# Shaping a nanobody against a PIN family toxin

The target is a putative toxin-antitoxin system toxin component of the PIN family, from Persicitalea jodogahamensis. The sequence used may be one domain of the protein.

Target sequence: MVIILDTNVLLSALFFKSGLSAAVLNYAILGNEPITSEWLLTEFHTKLNSPAFRKKNRNYHFDEETISRITDFTRHAFKLLTPDNPLPTLCRDPDDNNVLQLAEYGQAHYLITGDKDLLILKNFGSCQIVSPRSFAQLVGIIQ

Starting nanobody: QVQLQESGGGLVQAGGSLRLSCAASGNTSGIYVMGWYRQAPGKEREFVAAINFLDITFYADSVKGRFTISRDNAKNTVYLQMNSLKPEDTAVYYCASGSRRYWGQGTQVTVSS

This is the structural model for those sequences.
Amino acid sequence: MVIILDTNVLLSALFFKSGLSAAVLNYAILGNEPITSEWLLTEFHTKLNSPAFRKKNRNYHFDEETISRITDFTRHAFKLLTPDNPLPTLCRDPDDNNVLQLAEYGQAHYLITGDKDLLILKNFGSCQIVSPRSFAQLVGIIQ
Amino acid sequence: QVQLQESGGGLVQAGGSLRLSCAASGNTSGIYVMGWYRQAPGKEREFVAAINFLDITFYADSVKGRFTISRDNAKNTVYLQMNSLKPEDTAVYYCASGSRRYWGQGTQVTVSS
């Protein structure tokens, strides 16, 4: 399956050991085709390095080696696409439209997000928009 | 290229334990996740457990609390400790790696009642 994890799901997966997002990330890598774009990677790294994220999550290892390993991971574990299709205008938030652009361009089967503004759409074309929990239930990771 | 070699399978009585190993060789610098799938006769291959480069682990609900995945950084080896084995755990266990799905040959685990 072609899978997109939004920025907050990916942050949660990499920093919360027992979180459902970590399970979803490991599943997406180990048997599927996770995709990304430069826009989505830039959003991830901007949030990862933001003072607000670092302050809220100060119990995590933000040392230079850990950040370097995460940066290497995000650059290599995902299929990097360069969308050239028109940007959707469906969402008020421009950031959400960029994720939908990737979903259309990459012919994604699933967009995994906790964002309620995306989840309320239920799908975008053939791409299903699901929470980490709904995805985990769908693929049999949890009951 | 990555080669995966499983070992440690066998026959065990219900309630017993086994430890599976998966050694990775070749170009292992790009391995971010390793894990285990299993396939019982007449069933589709199912996810069992995974561990990533940050030592974050995940388990299928059917094995949670009974199975433990770990890795040895120095040997590029992943282990699956299987405790409290049940007859429904009988399957061929496959080691897997990466988004391109490198697979081992499989190792048979048989749990007798």

The site is mostly helical, taking in the target's residues 22 to 31 and 69 to 77, along with nearby loops and the C-terminal tail. Numbering is sequential along each chain, with no antibody scheme applied.

All structures and binding outcomes here come from computation, not experiment. Each mutant carries one or more swaps in the nanobody and is compared with the reference, the best design up to that point.

## 1. Phe58Asp

In a word, the prediction for Phe58Asp is "worse". In CDR2, Phe58 rests against the target's Ala23 and Ile141. The mutant has no reliably modelled pose, so its contacts cannot be read, but a carboxylate is plausibly a poor match for these nonpolar neighbours. The starting design remains the reference.

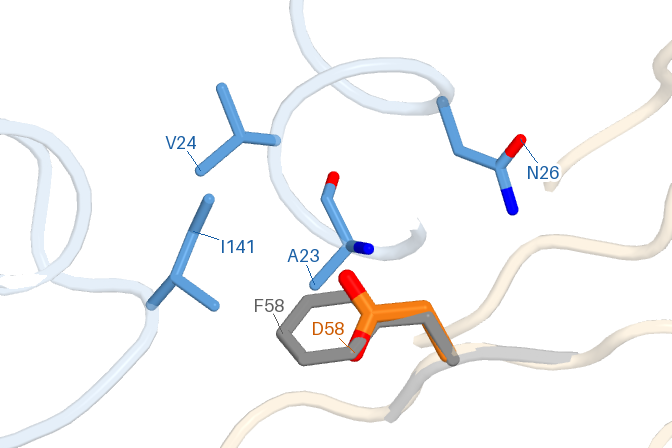
Phe58Asp laid onto the reference pose near the target's Ala23, Val24, Asn26 and Ile141, with the old side chain gray, the new one orange and target residues blue. Only one of the repeated predictions is pictured each time, with dashes for its possible hydrogen bonds; the text counts only contacts that most of the models share.

## 2. Ser99Met

The Ser99Met mutant underperforms the reference in predicted binding. In CDR3, Ser99 shares a backbone hydrogen bond with the target's Ile29. Methionine instead meets the target's Phe16 and Ala23 in a shifted pose. The binder loses Tyr32's hydrogen bond to target Asp72 and Val33's contact with target Leu30, which the new hydrophobic contacts apparently cannot repay. Serine stays.

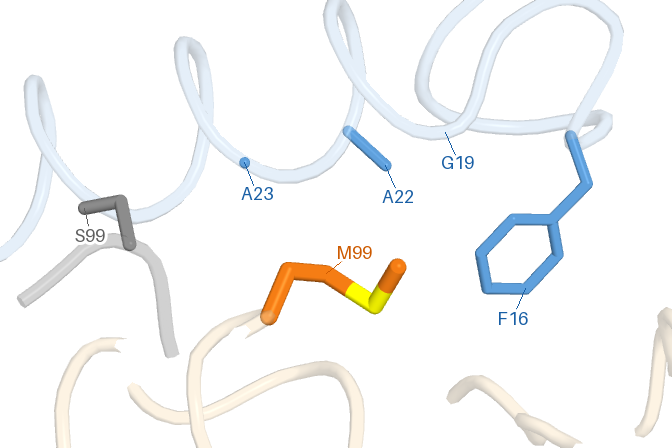
Ser99Met with the target's Phe16, Gly19, Ala22 and Ala23, the old binder laid onto the new pose.

## 3. Phe58Gly

My read on Phe58Gly is a large gain in predicted affinity. The ring's contacts with the target's Ala23 and Ile141 give way to a faint touch on Ala23 and Asn26. Those contacts alone do not explain the gain. Perhaps removing the side chain lets CDR2 settle closer, without introducing a charge as aspartate does. This mutant becomes the reference.

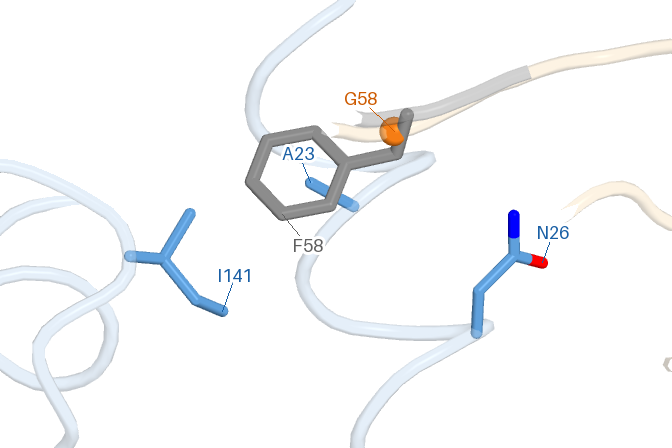
Phe58Gly beside the target's Ala23, Asn26 and Ile141.

## 4. Asn52Asp

If Asn52Asp is introduced, the computed verdict for binding is impairment. In the reference, Asn52 of CDR2 hydrogen bonds to the target's Asn26. Aspartate keeps the contact but loses the bond. An amide can both donate and accept hydrogen bonds, whereas a carboxylate only accepts and is costlier to bury, which may explain the loss. Asparagine is retained.

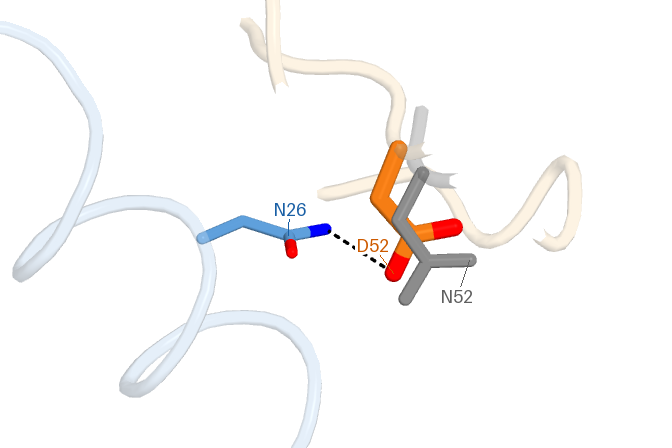
Asn52Asp beside the target's Asn26.

## 5. Tyr32Leu/Gly58Asp

Tyr32Leu/Gly58Asp on this target brings a large predicted impairment. In CDR1, Tyr32 hydrogen bonds to the target's Asp72 and lies against Phe73 and His76. The mutant adopts a different pose, with Leu32 against the target's Leu25, Ile29 and Phe73, and Asp58 against its Phe16. Losing the polar anchor and filling position 58 could both hurt, and their effects cannot be separated. Neither swap is kept.

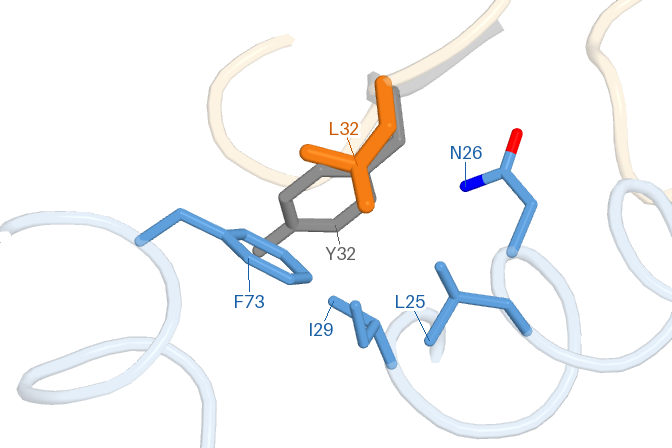
Tyr32Leu with the target's Leu25, Asn26, Ile29 and Phe73, the old binder laid onto the new pose.

## 6. Ala96Phe

Summed up briefly, Ala96Phe is predicted to be much worse. Ala96, at the base of CDR3, just grazes the target's Leu30. With phenylalanine, no dependable pose emerges. The likely reading is that there is too little room here for a ring, so alanine stays.

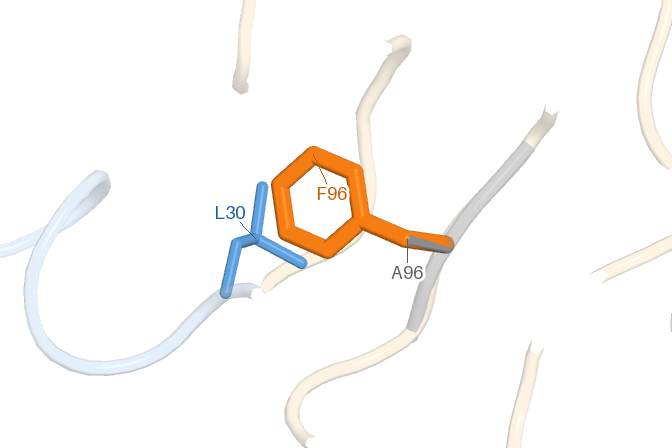
Ala96Phe laid onto the reference pose beside the target's Leu30.

## 7. Gly35Ala

The Gly35Ala mutant's modelled binding falls far short of the reference. Gly35 of CDR1 only brushes the target's Leu30, and the added methyl makes firmer contact. However, the binder's Tyr32 loses its packing against target Asp72, and framework Phe47 loses target Tyr27. Even one methyl seems enough to wedge the surfaces apart, and the swap is dropped.

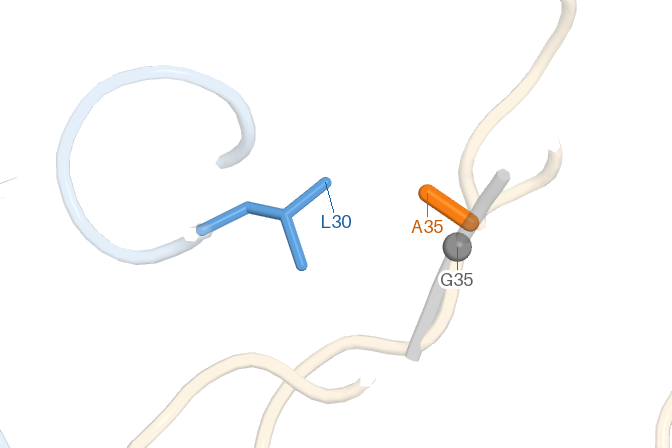
Gly35Ala beside the target's Leu30.

## 8. Val33Ile/Arg100Asn

Here is my read on Val33Ile/Arg100Asn: probably no real difference in predicted affinity. In CDR1, Ile33 meets the same target residues as valine, Asn26, Ile29 and Leu30. In CDR3, Arg100 skims the target, while Asn100 lies against its Gly31 and Asn32 and forms a backbone hydrogen bond with the latter. The binder's Gly98 and Ser99 also gain contacts. These additions bring no net benefit, though the swaps could be offsetting each other. The reference is unchanged.

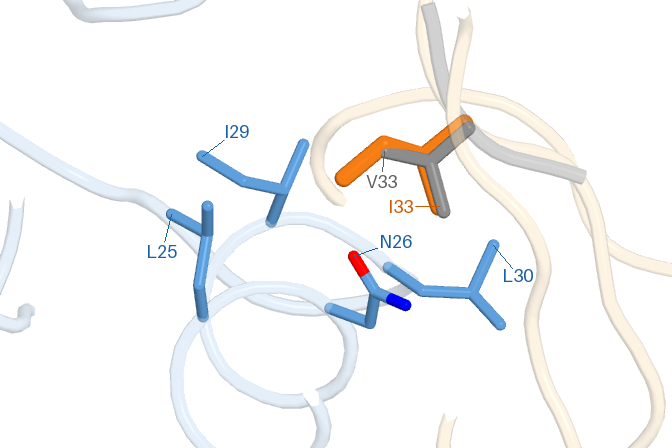
Val33Ile among the target's Leu25, Asn26, Ile29 and Leu30.

## 9. Thr57Pro

With Thr57Pro introduced, the predicted verdict is improvement. Threonine and proline both sit at the fringe of the target's Ala22 and Asn26. The change appears nearby, where the binder's Ala50 gains a backbone hydrogen bond to that Asn26. Proline restricts the backbone and may hold CDR2 in a shape suited to this bond. The mutant becomes the reference.

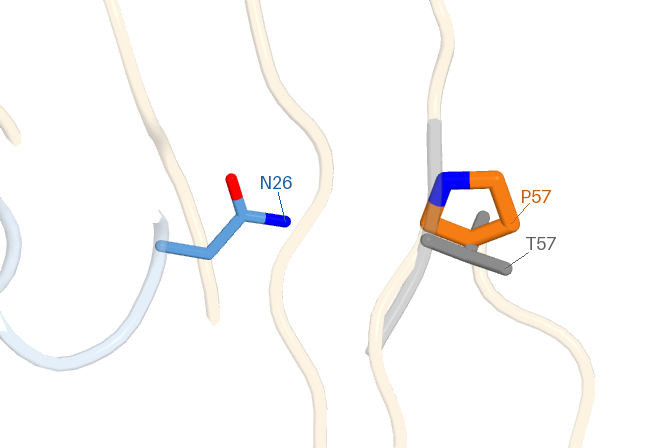
Thr57Pro near the target's Asn26.

## 10. Phe53Trp/Gly58Tyr

Phe53Trp/Gly58Tyr on the target gives a severe computed impairment. In CDR2, Phe53 contacts the target's Leu14, Arg69, Ile70 and Phe73, with a backbone hydrogen bond to Arg69. Tryptophan keeps only Leu14 and Phe73, while Tyr58 meets target Ala23. The binder's Ala50 also loses its bond to target Asn26. The added bulk probably displaces the loop, though neither swap can be singled out. Both are discarded.

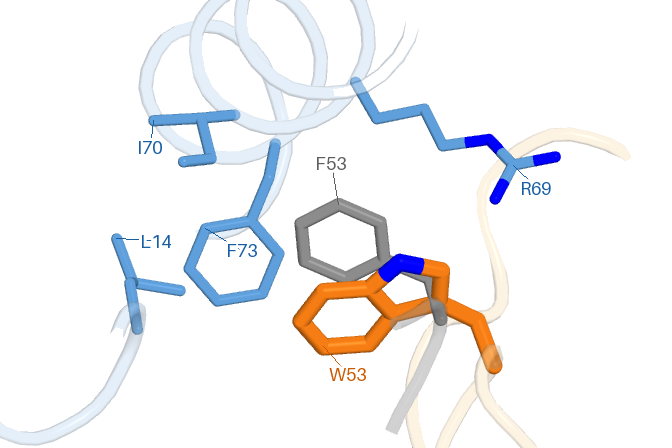
Phe53Trp with the target's Leu14, Arg69, Ile70 and Phe73.

## 11. Ala96Tyr

The short prediction for Ala96Tyr is "far worse". Alanine rests against the target's Leu30, and tyrosine reaches on to Gly31 as well. Meanwhile the binder's Ala50 loses both its packing and its hydrogen bond with target Asn26. As with phenylalanine, a ring here seems too large for the surfaces to close properly. Alanine stays.

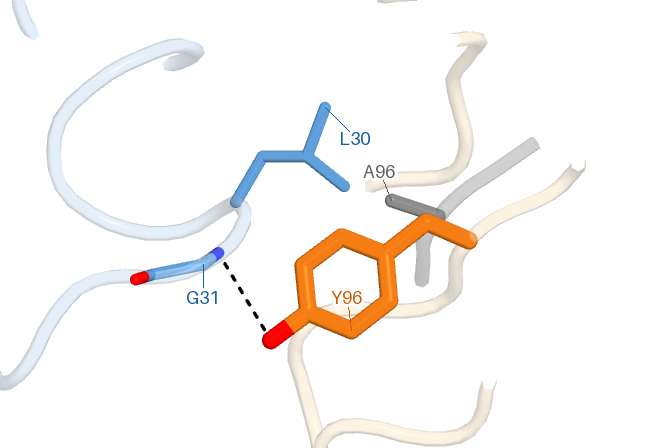
Ala96Tyr beside the target's Leu30 and Gly31.

## 12. Val33Thr

Predicted binding of the Val33Thr mutant trails the reference. Threonine has nearly valine's shape and contacts the same target residues, Asn26, Ile29 and Leu30. It replaces a methyl with a hydroxyl that gains no hydrogen bond to the target, a likely cost in a largely nonpolar spot. Valine is retained.

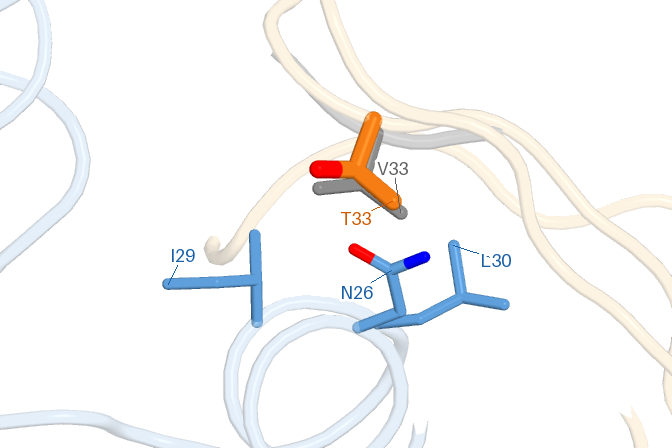
Val33Thr among the target's Asn26, Ile29 and Leu30.

## 13. Leu54Phe

I read Leu54Phe as a large loss in predicted affinity. In CDR2, Leu54 contacts the target's Leu14 and Ile70, and phenylalanine extends this to Arg69 and Phe73. But the binder's Phe53 loses target Ile70, and its Tyr32 loses packing against target Asp72. The ring appears to gain ground at its neighbours' expense, and it is not kept.

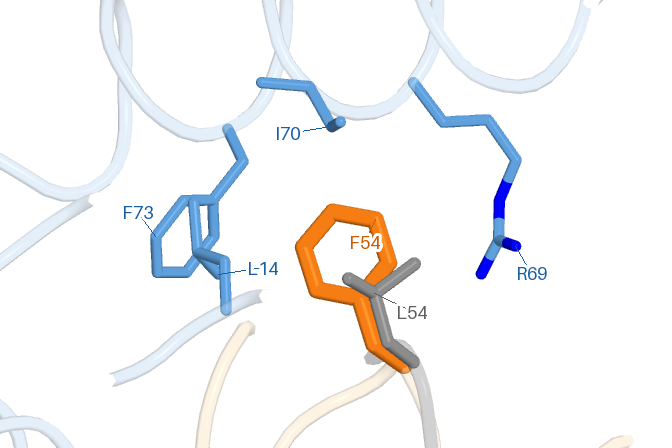
Leu54Phe with the target's Leu14, Arg69, Ile70 and Phe73.

## 14. Val33Leu

If Val33Leu goes in, the modelled verdict is major impairment. Valine's contacts with the target's Asn26, Ile29 and Leu30 vanish, and leucine finds no stable partner. The pose shifts, parting the binder's Tyr32 from target Asp72 and its Phe47 from target Tyr27. Isoleucine preserves valine's contacts at the same size as leucine, so branching at the beta carbon probably matters. Valine stays.

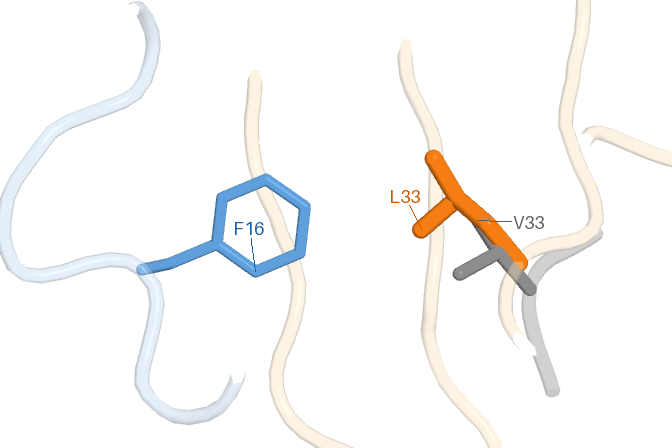
Val33Leu with the target's Phe16, the old binder laid onto the new pose.

## 15. Pro57Leu

For Pro57Leu on this target, the expectation is impairment. Like proline, leucine hardly reaches the target's Ala22 and Asn26. Contacts shuffle along CDR2: Asn52 and Leu54 gain target Phe73 and Leu54 gains target Arg69, while Phe53 loses Arg69 and Ile70. This fits the idea that position 57 acts through loop shape, and proline is retained.

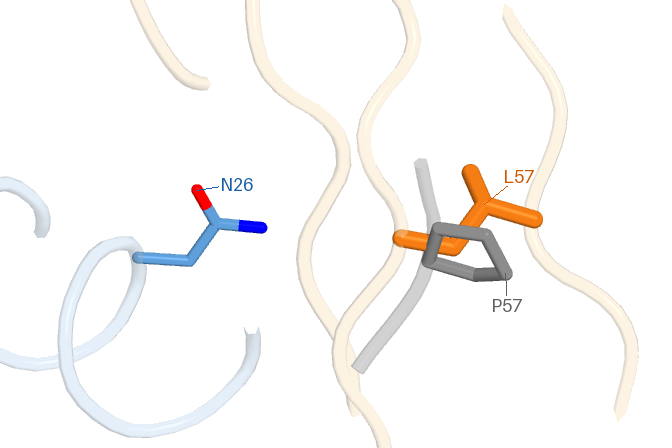
Pro57Leu near the target's Asn26.

## 16. Tyr32Phe/Val33Trp

In brief, Tyr32Phe/Val33Trp is predicted to be much worse. Lacking the hydroxyl, Phe32 cannot hydrogen bond to the target's Asp72, and it keeps only Phe73. Trp33 leaves valine's niche and just grazes target Phe16. The pose shifts, and the binder's Phe47 and Ala50 lose contacts too. Either swap could be responsible, and neither is carried forward.

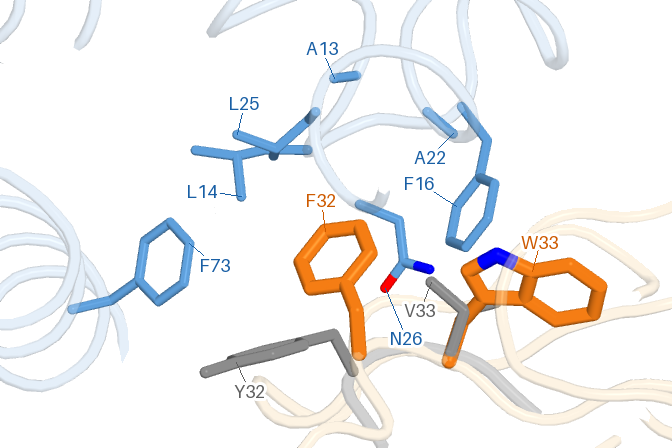
Tyr32Phe/Val33Trp with the target's Ala13, Leu14, Phe16, Ala22, Leu25, Asn26 and Phe73, the old binder laid onto the new pose.

## 17. Tyr59Phe

The Tyr59Phe mutant parallels the reference in computed binding. With or without its hydroxyl, this CDR2 residue makes only glancing contact with the target's Ala23 and Ile141, so the hydroxyl seems to matter little. The binder's Arg71 no longer sits near the like-charged target Arg69, but no benefit shows. The reference stands.

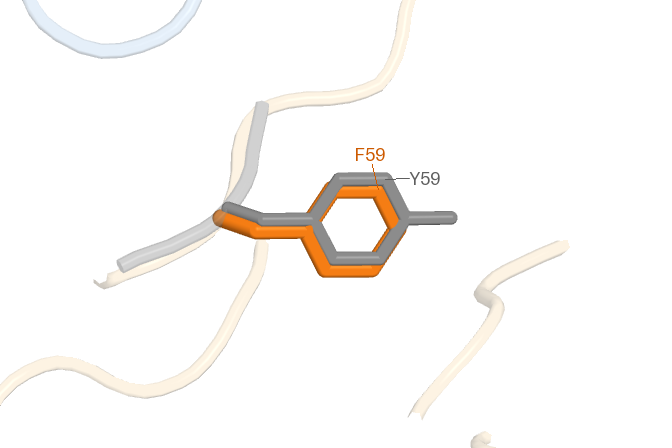
Tyr59Phe, with no target residue close enough to be drawn.

## 18. Tyr32Arg/Arg100Gly

My read on Tyr32Arg/Arg100Gly is a gain in predicted affinity. Arg32 turns tyrosine's hydrogen bond with the target's Asp72 into a salt bridge and adds a hydrogen bond to His76, while still lying along Phe73, His76 and Ala77. Arg100 has no stable target contact, whereas Gly100 forms a backbone hydrogen bond with target Leu30. In CDR2, Phe53 gives up packing as Asn52 and Leu54 gain some. Both swaps look chemically helpful, but the credit cannot be divided. This mutant becomes the reference.

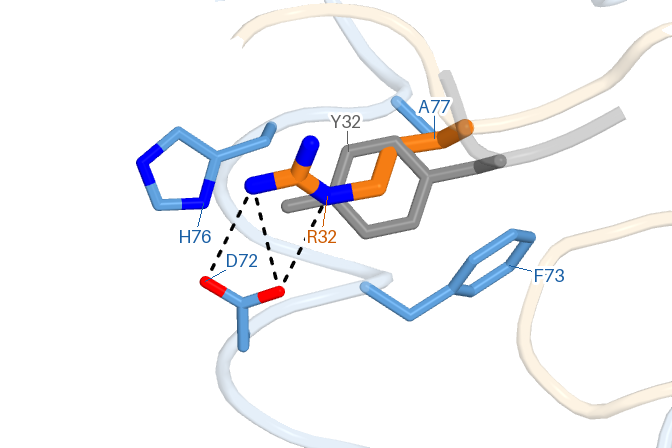
Tyr32Arg with the target's Asp72, Phe73, His76 and Ala77.

## What this target wants from a binder

The best design combines Tyr32Arg, Thr57Pro, Phe58Gly and Arg100Gly. Its interface is modelled with confidence, and it is predicted to bind far better than the starting nanobody.

Final nanobody: QVQLQESGGGLVQAGGSLRLSCAASGNTSGIRVMGWYRQAPGKEREFVAAINFLDIPGYADSVKGRFTISRDNAKNTVYLQMNSLKPEDTAVYYCASGSGRYWGQGTQVTVSS

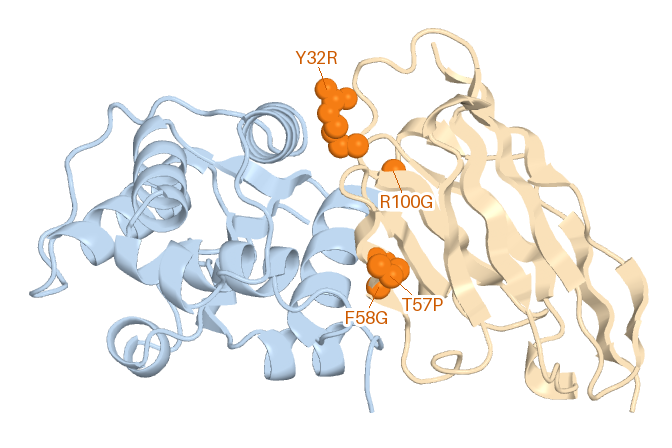
The final complex, with the target pale blue, the binder pale orange and the side chains that differ from the start as orange spheres.

The predictions favor a close fit around the target's Leu30, which the binder's Val33, Tyr37, Phe47 and Ala96 surround. Position 33 suits a nonpolar, beta-branched residue, and positions 35 and 96 do best as glycine and alanine.

At the target's Asn26, they favor a neutral amide at binder position 52, supported by backbone hydrogen bonds from Ala50 and Ile56. Proline at 57 and glycine at 58 seem to help CDR2 sit there.

On the helix bearing the target's Arg69 and Asp72, the favored design offers complementary charges, with salt bridges from Asp55 and Arg32 respectively. Its Leu54 covers the nonpolar patch at target Leu14, Ile70 and Phe73. The support for Arg32, and for the backbone-bonding Gly100, comes from the two together.

The predictions argue against added bulk at binder positions 35, 54, 58 and 96, acids at 52 and 58, threonine or leucine at 33, and methionine at 99. A larger side chain often touches more of this target while costing contacts elsewhere, so judge each swap by what happens to the whole interface.